Interviewer: An arginine near the end of the target, a DUF4890 domain-containing protein from Flavobacterium, sits among aromatic and acidic side chains of our 84-residue minibinder.

The target is: MRKLILAFALVMTTLTFAQERNQQREKLTAEQKTELQVKQMTLDLDLNEKQQKEVKTLLLEQTKKREAKTEALKAKREKGEKLTADEKYEMKNEQLDNRIEMKSKMKKILTPAQLEKWESKAENRKEKMQEKQTKREVRKQVKERKSN

The starting binder is: SEMSADELEYIIFYIIEYAQDNLSDEKTDALNNAFDEYDDEVEESDPDDEEELEALEKLLEEILSYLDESDAEDAIEYALQFID

Predicted starting complex, target first:
């Protein structure tokens, strides 16, 4: 519990400094965030007007789900509670289920070419992230051997 | 009482994971580029634990600077669930 309080204090203090550098960052509504995301996807994938509307509906739904989850986690943290190991697993499982559903719905909206562009970028990022984690783990093991 | 470099690194990885899964490509790319620059510098300089922690704190500030406040708060609440 004290570790969580310390981590929260550190990251929130850091967020304050980061927002001062960006000057006047404001909290965007779910609709505003969704509209920006749809415009970026339109530029990246050349979405037509029908596709834009369908993607907007899907992304807005997802944004509202994320905001509700954030409020639930915040309330639990404010009560001094943490997720159990089983609850953490269920959160990761739900996250994967949401991504599977997202992919299924996008497949119905996007053309095959648009879908491939959308999917390949996500796959590349996951591969690079795994490589970063592996590289860091190897570096830590080498450092520990030198200390011993 | 203070955060270890390992703990802060995991928080940062979870923030980046959140962005990959939930935020725009543009924001996610900015976060990944910032991490890559940090990782290159750490590999070259081979810092001690205190130096690495300071570099990770600067990295955290930089990645949060690319997110609007609500996205940053969402990512932070997500990442905090994985602190033991």
């Amino acid at each position: 519990m004290r570790k969580l309080i310390l981590a929260f204090a550190l990251v929130m203090t850091t967020l304050t400094f980061a927002q001062e550098r960006n000057q006047q960052r404001e909290k965007l509504t779910a609709e505003q965030k969704t509209e920006l995301q749809v415009k970026q996807m339109t530029l990246d994938l050349d979405l037509n007007e029908k596709q834009q509307k369908e993607v907007k509906t899907l992304l807005l739904e997802q944004t509202k789900k994320r905001e509700a989850k954030t409020e639930a986690l915040k309330a639990k943290r404010e009560k001094g509670e943490k997720l159990t190991a089983d609850e953490k697993y269920e959160m990761k499982n739900e996250q994967l289920d949401n991504r599977i559903e997202m992919k299924s719905k996008m497949k119905k909206i996007l053309t095959p070419a648009q879908l491939e562009k959308w999917e390949s970028k996500a796959e590349n990022r996951k591969e690079k992230m795994q490589e970063k984690q592996t590289k860091r783990e190897v570096r830590k093991q080498v450092k520990e051997r030198k200390s011993n | 009482s203070e955060m270890s470099a390992d703990e802060l690194e995991y928080i940062i990885f979870y923030i980046i994971e959140y962005a990959q899964d939930n935020l725009s490509d543009e924001k996610t790319d900015a976060l990944n580029n910032a991490f890559d620059e940090y990782d290159d510098e750490v590999e070259e300089s081979d810092p001690d634990d205190e130096e690495e922690l300071e570099a990770l704190e600067k990295l955290l500030e930089e990645i949060l600077s690319y997110l609007d406040e609500s996205d940053a708060e969402d990512a932070i609440e997500y990442a905090l669930q994985f602190i033991d």

What surrounds that arginine?

Designer: It is R136, on a helix rich in positive charge. The binder also meets the target's hydrophobic first helix and a patch around target M91. Structures and outcomes here are computed rather than measured, with each edit's effect inferred from a predicted interface.

Interviewer: Take D25->G. Binder D25 forms salt bridges with target K121 and R125 but lies near the target's like-charged D44.

Designer: Predicted binding is about the same, so the start remains the working design. Glycine makes a backbone hydrogen bond to R125. Lost attraction and relieved repulsion may cancel out.

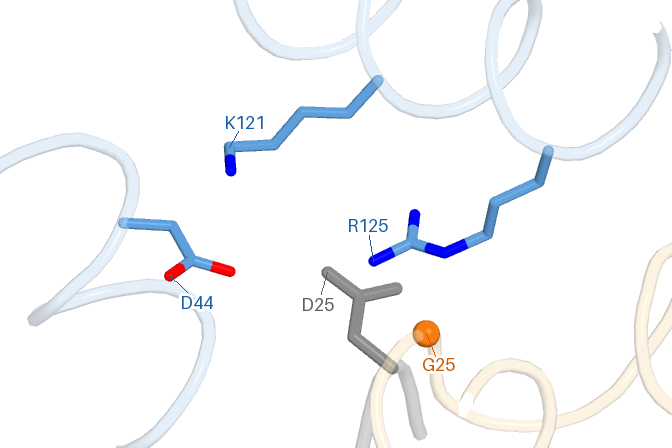
D25->G beside target D44, K121 and R125, with old side chains gray, new ones orange and target residues blue. Each close-up shows one of several predicted models, with close polar atoms joined by dashes; the text follows the consensus of the predictions, so the two can differ.

Interviewer: What about F13->L/Q81->Y/F82->M? F13 lies against target M129, K132, Q133 and R136, Q81 meets target L73, L83, K88 and M91, and F82 rests on M91 and K92.

Designer: The variant ranks lower. L13 keeps only K132, Y81 shifts toward target R77, and M82 just grazes its partners. Losing the broad faces of both phenylalanines probably costs packing.

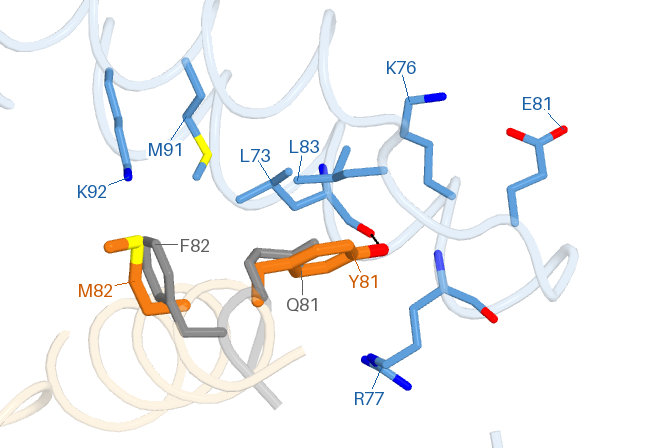
Q81->Y/F82->M among target L73, R77, L83, M91 and K92.

Interviewer: And Q81->V alone, at that same patch of target L73, L83, K88 and M91?

Designer: The modelled interaction gets stronger, and this becomes the working design. Valine sits against L73, K88 and M91, giving up L83 and a backbone hydrogen bond to K88. A compact nonpolar side chain seems to suit this largely greasy spot.

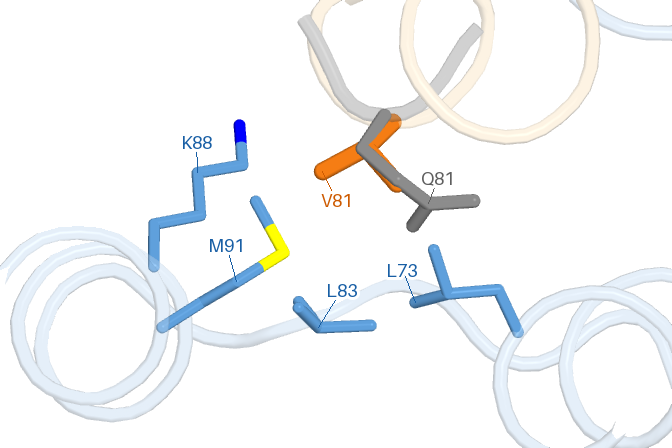
Q81->V with target L73, L83, K88 and M91.

Interviewer: How does F13->A/D39->S/S65->K fare? F13 covers the target helix from M129 to R136, D39 pairs with target K135 and R139, and S65 brushes target A18 and N22.

Designer: Predicted affinity decreases. A13 hardly reaches the target and S39 has no lasting partner, while K65 makes a backbone hydrogen bond to target R25. The lost ring and charge pairs may outweigh that bond.

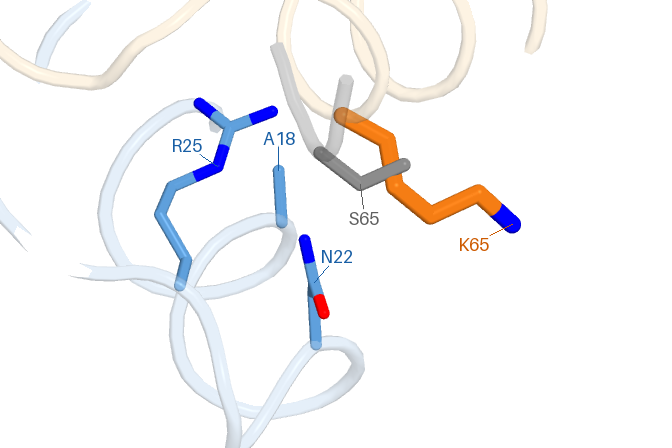
S65->K near target A18, N22 and R25.

Interviewer: Consider D21->W/E43->D/L64->M. The acids pair with target R99 and K135 respectively, and L64 touches target T14 and L15.

Designer: The ranking is essentially unchanged, and the edits are not kept. W21 still leans on R99, D43 keeps its salt bridge, and M64 holds L15 and adds a backbone hydrogen bond to target Q19. Each replacement plausibly does enough of the old job.

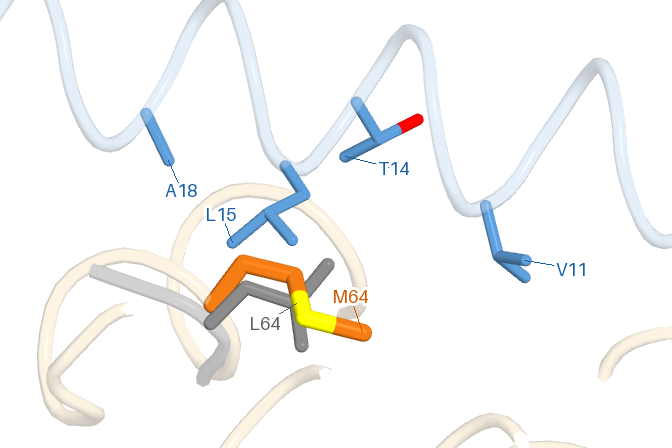
L64->M against target V11, T14, L15 and A18.

Interviewer: What of D49->E/V81->I/I83->T? D49 skims target K143, V81 meets L73, K88 and M91, and I83 rests on target K3 and L4.

Designer: Predicted binding is weaker. E49 and T83 make no consistent contact, and I81 exchanges L73 and K88 for target L83. Disturbed hydrophobic packing at the binder's tail is a likely cause.

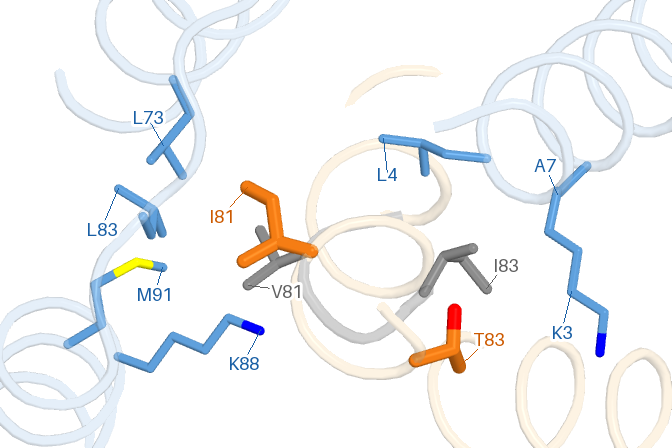
V81->I/I83->T with target K3, L4, L73, L83 and M91.

Interviewer: And F82->M by itself, where the ring lies on target M91 and K92?

Designer: It ranks lower. Methionine retains K92 but loses M91, which suggests that a flexible chain cannot cover this surface as a flat ring does.

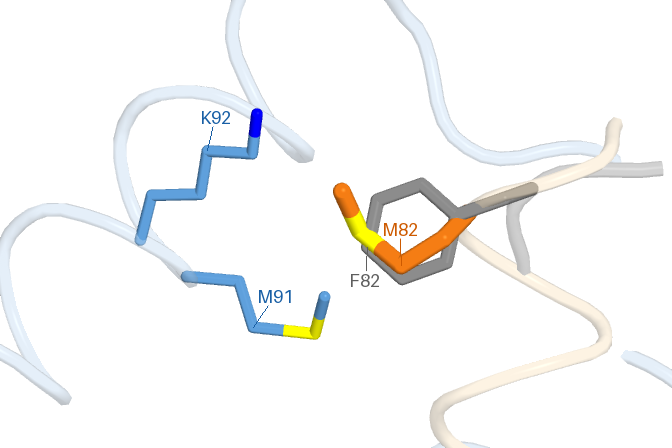
F82->M beside target M91 and K92.

Interviewer: Take D21->G/D29->E/L60->Q/E61->H. The aspartates pair with target R99 and R125, L60 touches target V11 and T14, and E61 touches T14 and A18.

Designer: The modelled interaction gets weaker. Both salt bridges go, Q60 only grazes target L10, and H61 finds no regular partner. Lost charge pairing and a polar group facing the hydrophobic helix could each contribute.

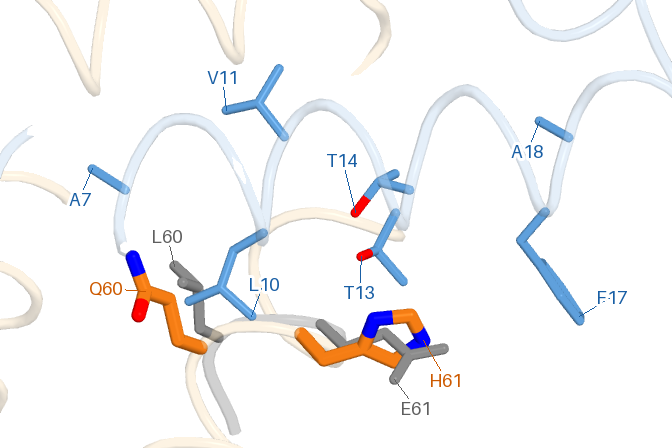
L60->Q/E61->H along target L10, V11, T14 and A18.

Interviewer: How about L64->F/Y66->D/L67->Y/Y78->R? L64 meets target T14 and L15, Y66 has no stable partner, L67 makes a backbone hydrogen bond to Q19, and Y78 lies on M91.

Designer: Predicted affinity decreases sharply. Those contacts persist, with F64 adding target V11 and R78 adding target K69, although binder I76 loses target L15 and binder I83 loses K3. The contacts don't explain so large a drop.

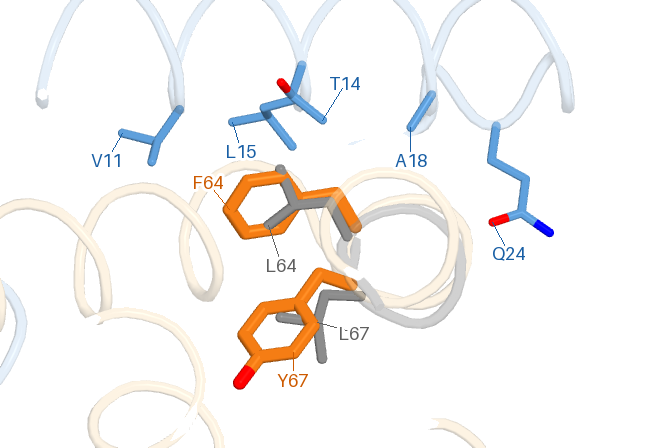
L64->F/L67->Y near target V11, T14, L15 and Q24.

Interviewer: What happens with E7->D/E17->K/A72->K? E7 pairs with target K3, E17 just reaches K92, and A72 sits against L15.

Designer: The variant ranks far lower. The binder has no reliable placement, so new contacts can't be read. Lysine might be repelled near K92 or fit poorly against the nonpolar L15.

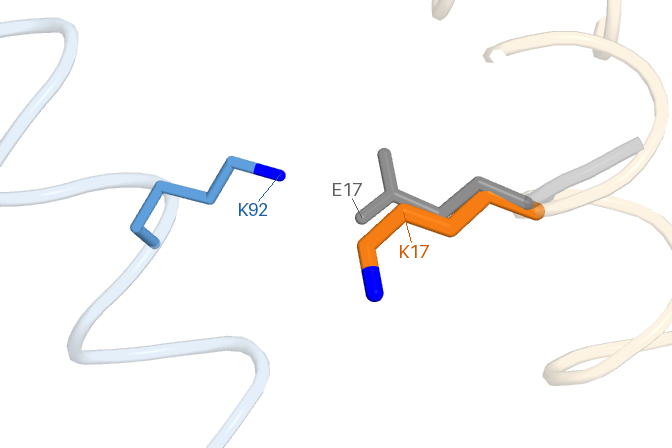
E17->K near target K92, with the variant laid onto the earlier design's pose.

Interviewer: Consider D46->E/V81->Y/F82->M. D46 pairs with target K146, V81 meets L73, K88 and M91, and F82 covers M91 and K92.

Designer: The modelled interaction gets much weaker. E46 loses its salt bridge, Y81 touches target L73 and L83, and M82 keeps only M91. F82->M already costs something alone, and tyrosine may be too large for valine's place.

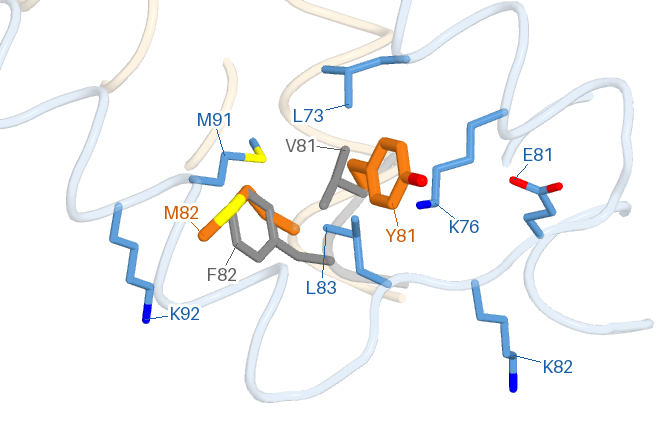
V81->Y/F82->M among target L73, L83, M91 and K92.

Interviewer: What about E7->Q/L60->V/E77->M? E7 pairs with target K3, L60 touches V11 and T14, and E77 lies on target T70 and K74 while pairing with target R77.

Designer: Predicted affinity decreases. Q7 and V60 fall out of regular contact, and M77 gains target L73 but loses R77. Neutral side chains cannot keep those salt bridges, and valine is probably too short.

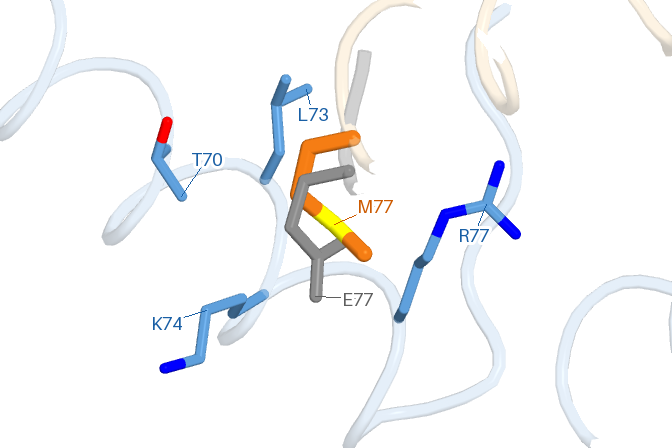
E77->M with target T70, L73, K74 and R77.

Interviewer: And E17->W alone, where the glutamate just reaches target K92?

Designer: That variant ranks far lower, so the working design still carries only Q81->V. The binder settles into no dependable position. The light original contact doesn't account for this, though the site may lack room for a bulky ring.

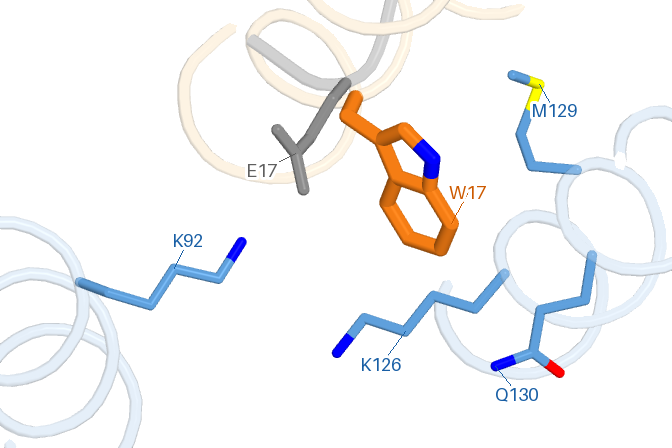
E17->W near target K92, K126, M129 and Q130.

Interviewer: Take N22->Q/D25->N/E43->K/L60->I. Binder N22 meets target R66, D25 pairs with K121 and R125, E43 pairs with K135, and L60 touches V11 and T14.

Designer: Predicted binding is much weaker. Q22 keeps R66 and N25 hydrogen-bonds to R125, but the salt bridges vanish and I60 loses V11. Since replacing D25 alone makes little difference, the charge reversal at 43 and thinner packing at 60 are likelier causes.

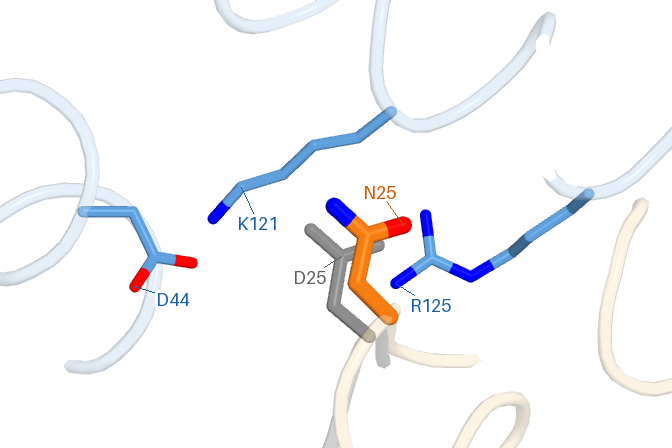
D25->N beside target D44, K121 and R125.

Interviewer: How does Y10->D/N32->L/E62->T fare? Y10 and E62 have no regular partners, and N32 brushes target M129 and K132.

Designer: Predicted affinity increases, and all three edits join the working design. D10 forms a salt bridge with target R136, L32 nestles among target R125, K128, M129 and K132, and T62 hydrogen-bonds to target R21. Leucine probably suits the methionine and the long carbon stems of the basic residues, though no edit can be credited alone.

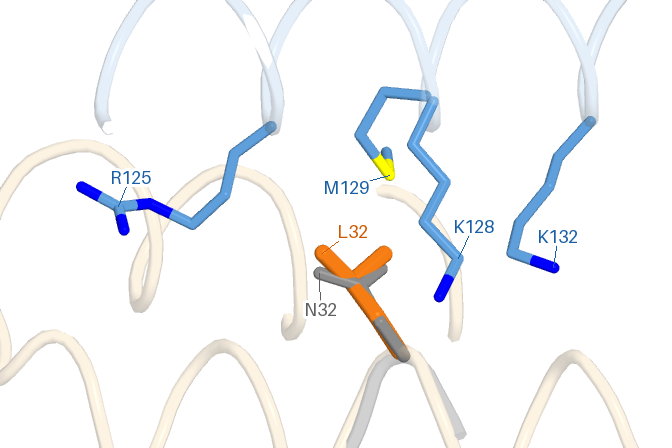
N32->L among target R125, K128, M129 and K132.

Interviewer: And I16->L/E17->L/L60->N/E61->I? I16 touches target M129, E17 now pairs with K92, L60 meets V11 and T14, and E61 meets T14 and A18.

Designer: It ranks lower. L16 and I61 keep the old contacts, but L17 trades its salt bridge for M129 and N60 loses V11. Either loss could be responsible.

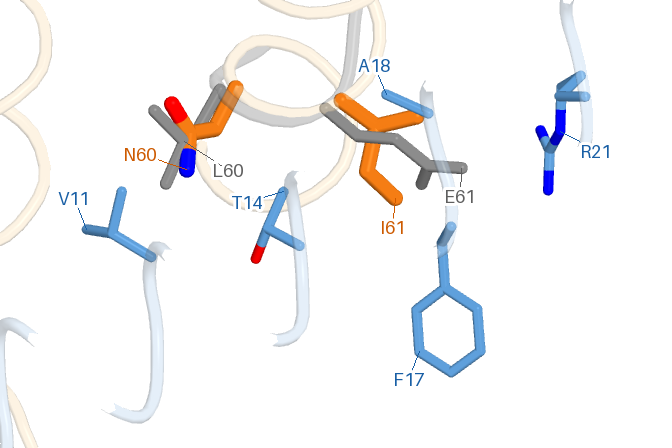
L60->N/E61->I along target V11, T14, F17 and A18.

Interviewer: What of Y18->F/D25->G/D39->N/S70->D? Y18 hydrogen-bonds to target R66 and S70 to target K33, while D25 pairs with R125 and D39 with K132 and R139.

Designer: The modelled interaction gets stronger, and the edits are kept. F18 still lies on R66, which gains a salt bridge with binder D74. G25 scarcely reaches R125, N39 rests on target K135, and D70 pairs with target K27. New charge pairs and relief from target D44 may outweigh the lost bridges, but the effects can't be separated.

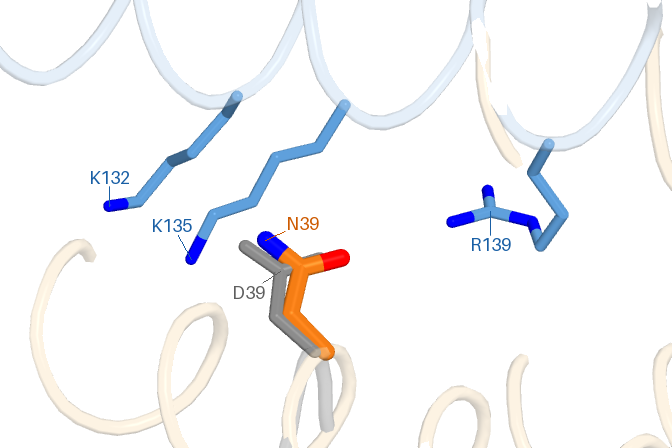
D39->N near target K132, K135 and R139.

Interviewer: Which design is best overall?

Designer: That one, which carries Y10->D/Y18->F/D25->G/N32->L/D39->N/E62->T/S70->D/Q81->V. It ranks far higher than the start, with a confidently predicted interface.

Its sequence is: SEMSADELEDIIFYIIEFAQDNLSGEKTDALLNAFDEYNDEVEESDPDDEEELEALEKLLETILSYLDEDDAEDAIEYALVFID

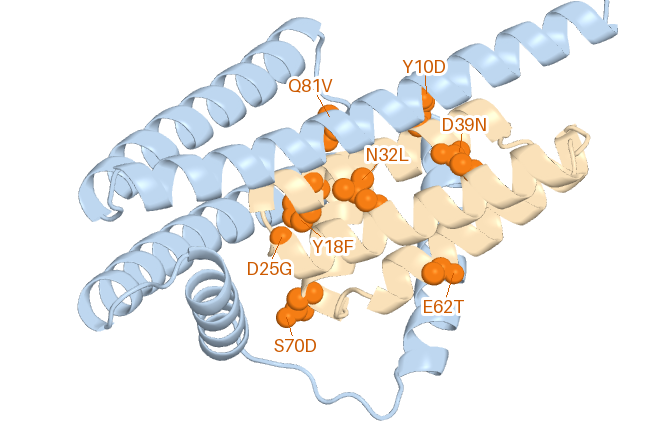
The whole final complex, with the target pale blue, the binder pale orange and side chains that differ from the start as orange spheres.

Interviewer: So what does this target want from a binder?

Designer: The predictions favor closely fitted nonpolar side chains surrounded by acids. Single edits support compact V81 and aromatic F82 against the target's M91 patch. Grouped edits suggest, less firmly, binder L60 and I83 against the target's hydrophobic first helix, and F13 and L32 around target M129. Acids at binder 7, 10, 17, 43 and 77 meet target K3, R136, K92, K135 and R77 respectively, though the acid at 25 is dispensable.

The predictions disfavor tryptophan at 17 and methionine at 82. Variants that replace L60, put isoleucine or tyrosine at 81, or place lysine at 17, 43 or 72 also rank lower, always alongside other edits, so those are choices to avoid with less certainty.